The surface covered by the binder comprised several short strands, their connecting loops and the end of a helix. It belonged to a winged helix family transcriptional regulator from Erysipelotrichaceae, possibly represented here by a single domain. The binder was an antibody Fv.

Target sequence: MMTNYPSKSRYVALEGAIVYDSQTQTIRTPKTIVALTPSERRIVRRLVENQGEVVSREQLMLDLWNTSEYIGEGTLTTHISRLRRKLKRQIGCGLIQTVKGKGYKLPKR

Starting binder: VH: EVQLVQSGAEVKKPGASVKVSCKASGYTFTSNYMHWVRQAPGQGLEWMGRINPNSGDTNYAQKFQGRVTMTRDTSISTAYMELSRLRSDDTAVYYCARNGFFYWGQGTLVTVSS VL: QSVLTQPPSVSEAPRQRVTISCSGSSSNMGGDAIHWYQQLPGKAPKLLIYYNNLRSAGVSDRFSGSKSGTSASLAISGLQSEDEADYYCAADSDNSPGLVFGGGTKLTVL

Predicted complex (target, then binder):
Amino acid sequence: MMTNYPSKSRYVALEGAIVYDSQTQTIRTPKTIVALTPSERRIVRRLVENQGEVVSREQLMLDLWNTSEYIGEGTLTTHISRLRRKLKRQIGCGLIQTVKGKGYKLPKR
Amino acid sequence: EVQLVQSGAEVKKPGASVKVSCKASGYTFTSNYMHWVRQAPGQGLEWMGRINPNSGDTNYAQKFQGRVTMTRDTSISTAYMELSRLRSDDTAVYYCARNGFFYWGQGTLVTVSS
Amino acid sequence: QSVLTQPPSVSEAPRQRVTISCSGSSSNMGGDAIHWYQQLPGKAPKLLIYYNNLRSAGVSDRFSGSKSGTSASLAISGLQSEDEADYYCAADSDNSPGLVFGGGTKLTVL
Repeated sequence: MMTNYPSKSRYVALEGAIVYDSQTQTIRTPKTIVALTPSERRIVRRLVENQGEVVSREQLMLDLWNTSEYIGEGTLTTHISRLRRKLKRQIGCGLIQTVKGKGYKLPKR
Repeated sequence: EVQLVQSGAEVKKPGASVKVSCKASGYTFTSNYMHWVRQAPGQGLEWMGRINPNSGDTNYAQKFQGRVTMTRDTSISTAYMELSRLRSDDTAVYYCARNGFFYWGQGTLVTVSS
Repeated sequence: QSVLTQPPSVSEAPRQRVTISCSGSSSNMGGDAIHWYQQLPGKAPKLLIYYNNLRSAGVSDRFSGSKSGTSASLAISGLQSEDEADYYCAADSDNSPGLVFGGGTKLTVL
């Protein structure tokens, strides 16, 4: 494993002047940092890794709870809703788009 | 659509104070710091300070400490910057800018002359 | 306070490429993100480049940014007359509540 060759860019462009900082696992604007809880980090990381593509609810549930059969499908919706509200409150943009019947995505710039 | 609309131009004498307003719309006013930046004629941009509109907490650049006061009125989504004991070298355009520095007010010219 | 040094002016012919430099110390650029602003006469600054090399929404790909150590650059290719403006770099430190602006560079397209 070659751990010291260049990796992906530290800052991943999101909507507007918002970035994902892959080194600190935070969402940022100039002069604002949104810290993420462990579950929020798992959601955001998956969405950023697949930016522009739909990530299924099943995949996000596996990331959060290591099972898609958990009765927490309503719990996933709650996590996404809370995260979206937190982002709107702190940086003015909810970022995460619901794709009805399929899952969620972070749009490309 | 996010907008920051500032109060109109002012002419002041040395020793007076000026209070510039910045009315925000199109977002939750209390969710973002508001910054103030000034620009003297023919000069560059100079950060003056910021206010957390939720708590009212401020940070001021050292140069303005003791002369600047930043406040807000959350009921009308408006931030204020007051500069006291004005001097002729305080003549400048004063801007408000929301955290992110993507959205700026249109600027307010303050002229200080004897 | 930290100082970011920019050339006071640069000029270049239409359709050519120009580079605007921004130099600082390790205390204000070594680990800091650099942003770039365009200011047209009589207008508020407009964010062009943020976090060293990311283009703001609606900004042409003729504009690009880079950073290496204590030096950053804004490059503009395919110069057009509407690119005539003042350009500012700004350092964004987690240890500071505000941006530190460079002195600005006036671009003339001849």

All structures and effects came from computational prediction, and none was confirmed by experiment. The prefixes H: and L: denote the binder's heavy and light chains, and unprefixed residues belong to the target. Numbering runs sequentially along each chain. Each candidate was compared with the parent, the best design up to that point. The starting design could not be placed reliably on the target, so its contacts were unknown.

The first candidate changed L:Asp92 to Glu in CDR-L3. With this edit, the complex was predicted to be less stable. Glutamate carries the same charge on a longer side chain, but the placement remained uncertain and offered no structural explanation. The parent was kept.

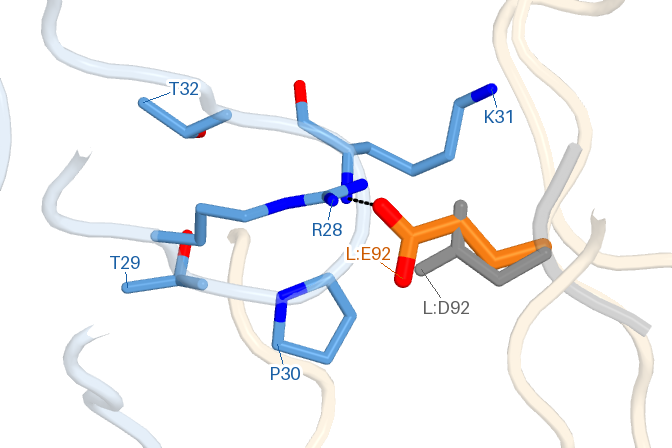
L:Asp92 to Glu near Arg28, Pro30 and Lys31, with the old side chain in gray, the new one in orange and target residues in blue. Only one of the repeated predictions is pictured each time, with dashes for its possible hydrogen bonds; a bond that most other predictions lack is treated as absent in the text.

The second candidate combined H:Asn32 to Gln in CDR-H1, H:Gly100 to Val in CDR-H3 and L:Arg55 to Tyr in CDR-L2. Their predicted effect on binding was negative. No dependable binding mode emerged, and the loss could not be assigned to any one edit. All were discarded.

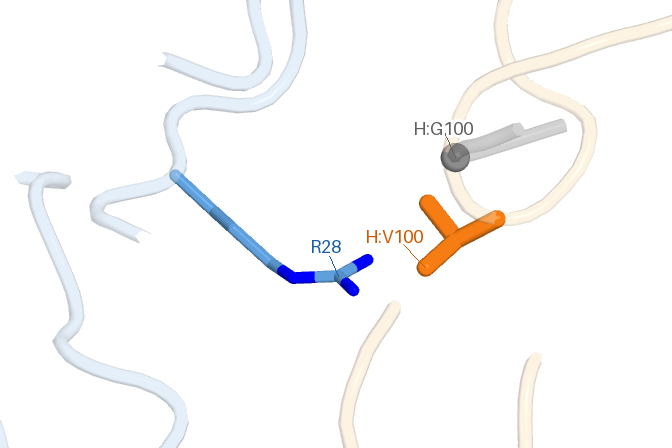
H:Gly100 to Val near Arg28, with the parent laid onto the candidate's pose.

Next, L:Leu99 in CDR-L3 was changed to His, again without known contacts. Engagement with the target was expected to be impaired. The edit exchanged an aliphatic side chain for a polar ring, but with the complex still undefined, its cost could not be traced to a contact. Leucine was retained.

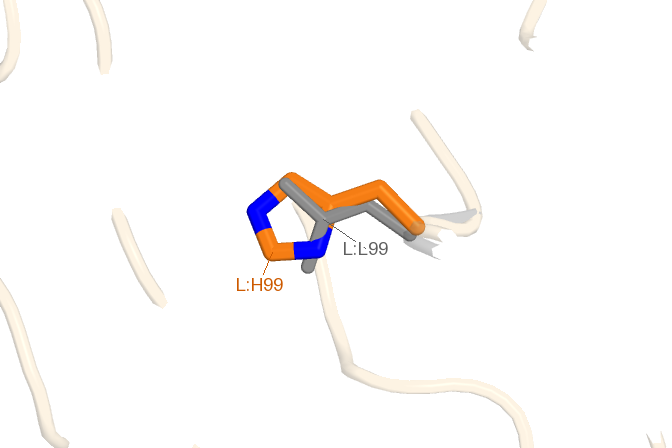
L:Leu99 to His, with the parent laid onto the candidate's pose and no target residue close enough to be drawn.

The fourth candidate changed L:Tyr50 to Phe in the framework and the adjacent L:Tyr51 to Phe in CDR-L2, removing a hydroxyl from each ring. The complex was predicted to be more stable, and this candidate became the parent. A defined interface appeared: L:Phe50 lay against Ala17, Ile18 and Val19, while L:Phe51 contacted Tyr11, Val19, Arg28, Thr29 and Pro30. Burying a hydroxyl costs its interactions with water, so plain rings probably suited this largely nonpolar patch better. The two contributions were not separated.

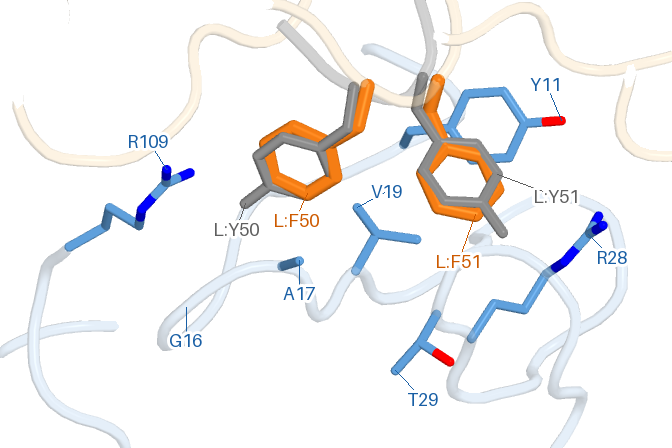
L:Tyr51 to Phe and L:Tyr50 to Phe, with Tyr11, Ala17, Val19, Arg28 and Thr29.

The fifth candidate changed L:Asn53 to Lys at a CDR-L2 position that had no consistent contact with the target. The computed effect on binding was about neutral. The lysine only grazed Ser9, apparently finding no useful partner for its charge, and was not adopted.

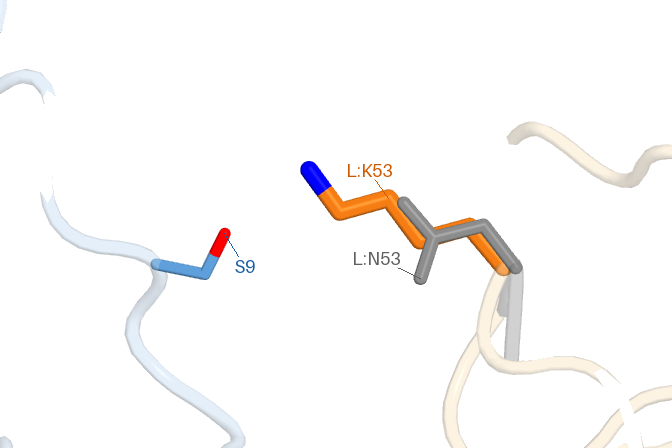
L:Asn53 to Lys beside Ser9.

The neighboring L:Leu54, which rested on Tyr11, Ala13 and Val19, was then changed to Phe. Engagement was predicted to be enhanced, and the edit was carried forward. Phenylalanine contacted the same residues, although H:Phe102 lost its contact with Ala17. The larger, flatter side chain probably covered the hydrophobic strand surface more fully.

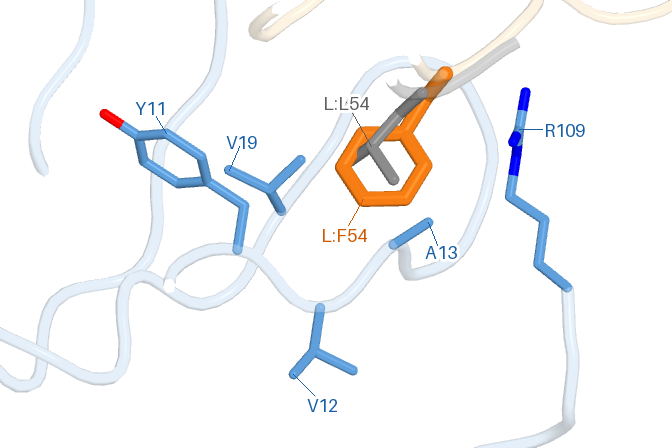
L:Leu54 to Phe, with Tyr11, Ala13, Val19 and Arg109.

The seventh candidate combined H:Ser31 to Phe in CDR-H1, H:Pro53 to Leu in CDR-H2 and H:Phe101 to Tyr in CDR-H3. In the parent, H:Ser31 contacted Arg89, H:Pro53 had no regular partner, and H:Phe101 lay against Lys31. The modelled complex was more stable, and all three edits entered the parent.

H:Phe31 and H:Tyr101 kept the same partners, and H:Leu53 remained without one. Hydrogen bonds were lost from H:Asn99 to Thr32 and the Lys31 backbone, and between the backbones of H:Gly100 and Pro30. A ring at H:31 may have offered Arg89 a broader surface than serine did, but the contacts did not clearly explain the gain, and no edit was tested alone.

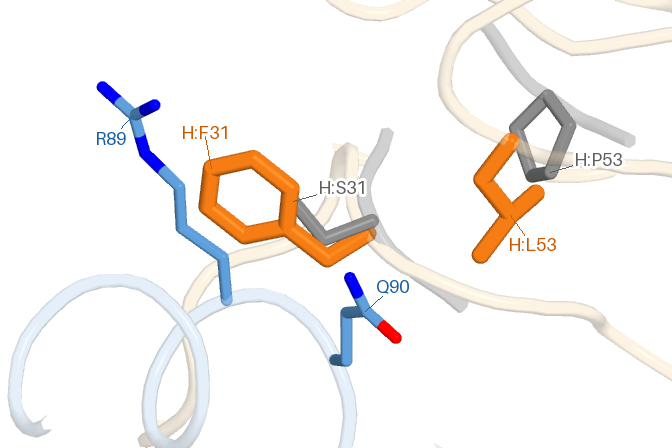
H:Ser31 to Phe and H:Pro53 to Leu, with Arg89 and Gln90.

The change of L:Asn53 to Lys was repeated in this new parent, where the asparagine still lacked a steady contact. Its predicted effect was negative, and it was dropped. As before, the lysine merely brushed Ser9. The contacts did not explain why the edit behaved differently in the two backgrounds.

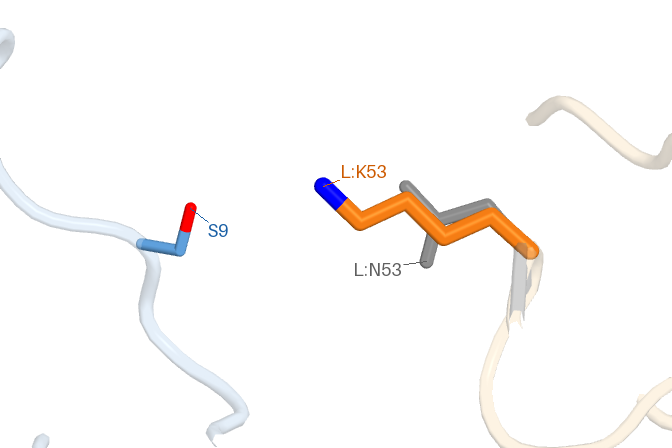
L:Asn53 to Lys in the updated parent, beside Ser9.

The ninth candidate joined L:Asn53 to Lys with H:Asn99 to Asp in CDR-H3 and L:Ser96 to Asn in CDR-L3. Beforehand, L:Asn53 had no steady partner, H:Asn99 was in marginal contact with Ile91, and the L:Ser96 backbone hydrogen-bonded to Lys31. Engagement was expected to be roughly preserved, and the parent stood. L:Lys53 again grazed Ser9, H:Asp99 made no consistent contact, and L:Ala33 gained one with Tyr11. L:Asn96 kept the bond to Lys31, presumably because a main-chain interaction demands little of the side chain.

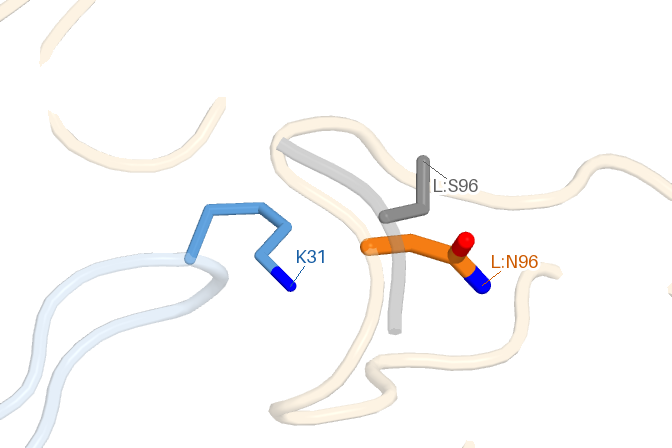
L:Ser96 to Asn beside Lys31.

The tenth candidate changed L:Phe51 to Lys, replacing the ring that sat among Tyr11, Val19, Arg28, Thr29 and Pro30. The complex was predicted to be far less stable, and the binder could no longer be positioned reliably. Lysine probably lacked the flat surface needed here, and it would have brought a positive charge near nonpolar residues and Arg28. This single edit marked L:Phe51 as a likely anchor, and the ring was kept.

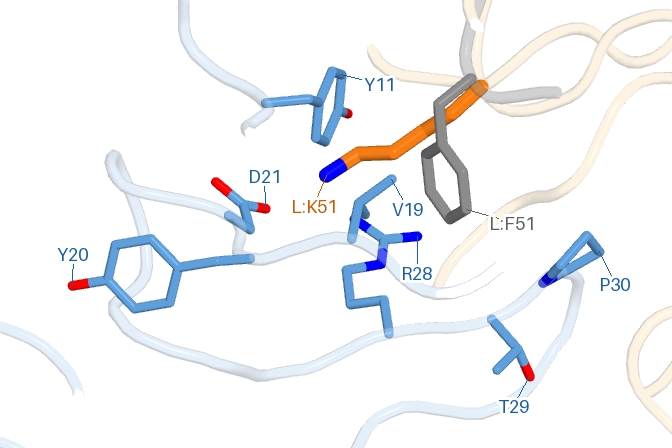
L:Phe51 to Lys, with the candidate laid onto the parent's pose near Tyr11, Val19, Arg28 and Pro30.

The next candidate combined H:Asn99 to Asp with two CDR-L3 edits, L:Asn95 to Ser and L:Ser96 to Asn. The original residues had, respectively, a glancing contact with Ile91, no steady contact and a backbone hydrogen bond to Lys31. The computed effect was close to neutral, and none was adopted. H:Asp99 lightly touched Pro30 and Thr32, L:Ser95 found no partner, and L:Asn96 preserved the bond. H:Gly100 regained its backbone bond with Pro30 and H:Phe102 its contact with Ala17, which suggested that these interactions were not decisive.

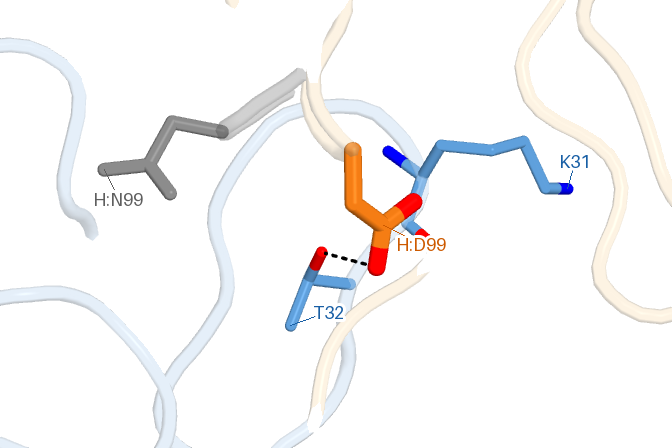
H:Asn99 to Asp near Lys31 and Thr32, with the parent laid onto the candidate's pose.

The twelfth candidate changed H:Asn32 to Leu, L:Arg55 to His and, in CDR-L3, L:Gly98 to Val. H:Asn32 had hydrogen-bonded to the Gln90 backbone, L:Arg55 had bonded to Arg109 through its own backbone, and L:Gly98 had skirted Lys31. Engagement was predicted to be impaired, and the parent was retained.

L:His55 and L:Val98 kept their predecessors' contacts, whereas H:Leu32, whose side chain cannot hydrogen-bond, only brushed Arg89. H:Tyr101 lost Lys31, while H:Phe102 regained Ala17. The missing bond to Gln90 and the reduced packing on Lys31 were plausible causes, though neither was isolated.

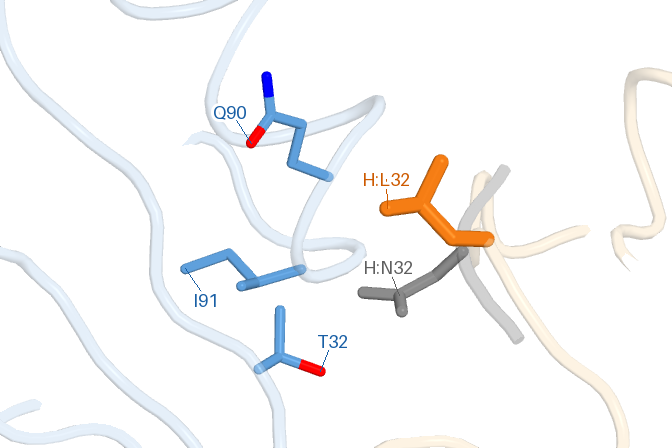
H:Asn32 to Leu, with Thr32, Gln90 and Ile91.

Another candidate paired L:Asp92 to Glu with L:Ser96 to Thr. The aspartate had packed against Pro30 and Lys31, forming a salt bridge with the lysine and a hydrogen bond to its backbone. L:Ser96 had bonded to Lys31 through its main chain. The modelled complex was much less stable, and both edits were rejected.

L:Thr96 kept its bond, and L:Glu92 kept the packing and hydrogen bond. The salt bridge, however, moved to Arg28, and H:Tyr101 lost contact with Lys31. Since glutamate had also fared worse in the first candidate, the shorter acid probably fitted better, although a cost from threonine could not be excluded.

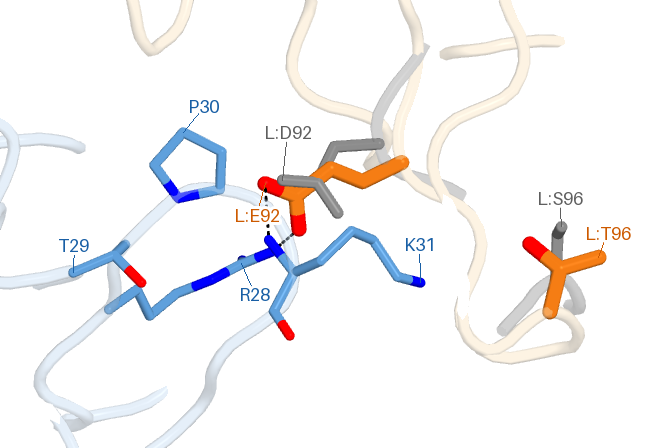
L:Asp92 to Glu and L:Ser96 to Thr, with Arg28, Pro30 and Lys31.

The fourteenth candidate combined H:Gly100 to Thr, L:Phe51 to Thr and L:Ser56 to Gly. H:Gly100 had lightly touched Thr29 and Pro30, L:Phe51 had occupied the patch between Tyr11 and Pro30, and L:Ser56 in CDR-L2 had grazed Arg109. The predicted effect was strongly negative, and the parent was kept. No reliable placement remained. By analogy with the lysine edit, removal of the L:51 ring was the likeliest cause, though the other edits may have contributed.

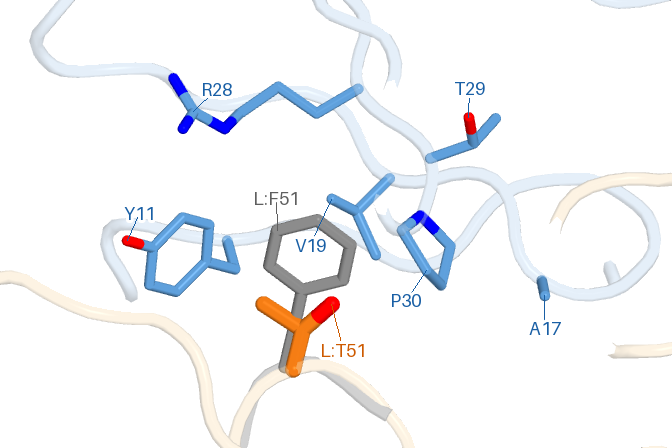
L:Phe51 to Thr, with Tyr11, Val19, Arg28, Thr29 and Pro30.

L:Pro97, a CDR-L3 residue in marginal contact with Lys31, was then changed to Phe. Engagement was expected to be essentially preserved. The ring touched Lys31 just as lightly, suggesting that added hydrophobic bulk was of little use without a surface to cover. Proline was retained.

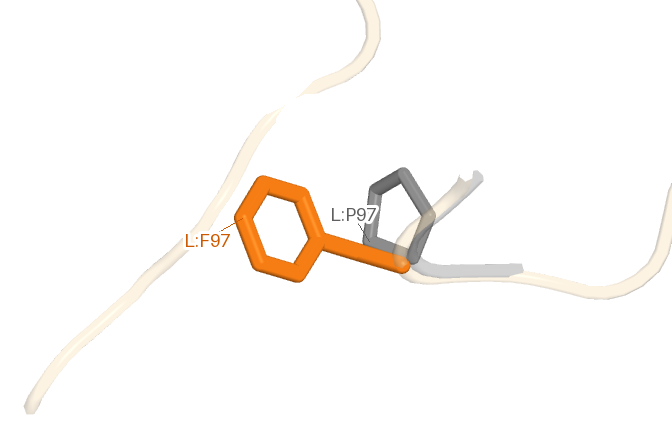
L:Pro97 to Phe, with no target residue close enough to be drawn.

The sixteenth candidate changed H:Tyr27 to Gln in CDR-H1, H:Tyr101 to Arg and, in CDR-L3, L:Ser93 to Asp. The tyrosines had rested on Gly92 and Lys31, respectively, and the L:Ser93 backbone had hydrogen-bonded to Lys31. The complex was predicted to be far less stable, and the edits were discarded.

H:Gln27 made no steady contact, L:Asp93 lost the hydrogen bond, and L:Asp92 no longer packed on Pro30. H:Arg101 still lay against Lys31, pairing like charges. L:Asp32 and L:Asp92 gained salt bridges with Arg28, and H:Phe102 contacted Ala17, but these did not compensate. Disruption around Lys31 and loss of the ring on Gly92 could both have mattered.

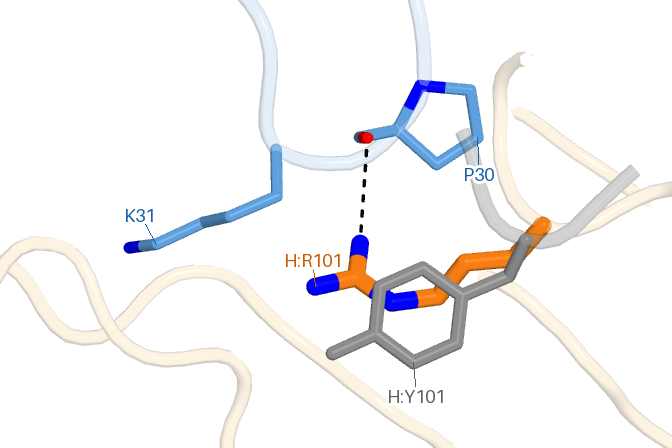
H:Tyr101 to Arg, with Pro30 and Lys31.

The seventeenth candidate changed H:Phe31 to Ser and L:Phe51 to Tyr, restoring two starting residues. The former ring had contacted Arg89, and the latter Tyr11, Val19, Arg28, Thr29 and Pro30. The computed effect was strongly negative, and the parent stood.

Both residues kept those partners, and L:Tyr51 added a hydrogen bond to the Thr29 backbone, while L:Asp92 lost its packing on Pro30. The hydroxyl may have shifted the fit around Pro30, or serine may have covered Arg89 less well. Either way, the extra hydrogen bond did not ensure better predicted binding.

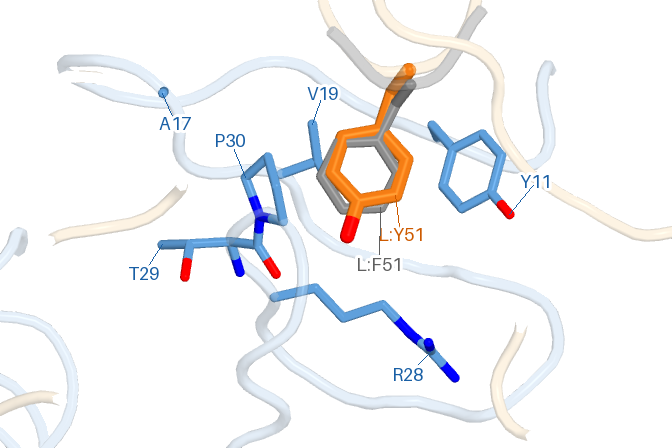
L:Phe51 to Tyr, with Tyr11, Val19, Arg28, Thr29 and Pro30.

The best design overall was the seventh candidate, which carried L:Phe50, L:Phe51, L:Phe54, H:Phe31, H:Leu53 and H:Tyr101. Its predicted binding was far better than that of the starting design, and its interface was modelled with confidence.

Final binder: VH: EVQLVQSGAEVKKPGASVKVSCKASGYTFTFNYMHWVRQAPGQGLEWMGRINLNSGDTNYAQKFQGRVTMTRDTSISTAYMELSRLRSDDTAVYYCARNGYFYWGQGTLVTVSS VL: QSVLTQPPSVSEAPRQRVTISCSGSSSNMGGDAIHWYQQLPGKAPKLLIFFNNFRSAGVSDRFSGSKSGTSASLAISGLQSEDEADYYCAADSDNSPGLVFGGGTKLTVL

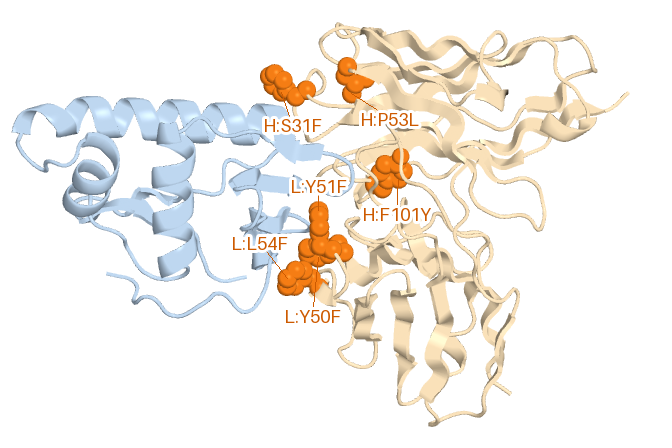
The whole final complex, with the target in pale blue, the binder in pale orange and side chains that differ from the start as orange spheres.

The predictions favored, above all, nonpolar aromatic rings over the strand surface around Tyr11, Ala13 and Val19. Phenylalanines at L:50, L:51 and L:54 supplied them, with single edits supporting the latter two. A second focus was Lys31, held by the short acid L:Asp92, the backbones of L:Ser93 and L:Ser96, and packing from H:His35, H:Tyr101 and L:Leu99, while L:His35 rested on the adjacent Pro30. At the helix end, the preferred design placed rings at H:27 and H:31 against Gly92 and Arg89, and a hydrogen-bonding asparagine at H:32 beside Gln90.

The predictions argued against lysine at L:51 and a longer acid at L:92. From combined edits only, they also disfavored threonine or tyrosine at L:51, leucine at H:32 and arginine at H:101. New salt bridges to Arg28 did not make up for disturbed contacts around Lys31, and edits at the margins, such as L:53 and L:97, brought no predicted gain.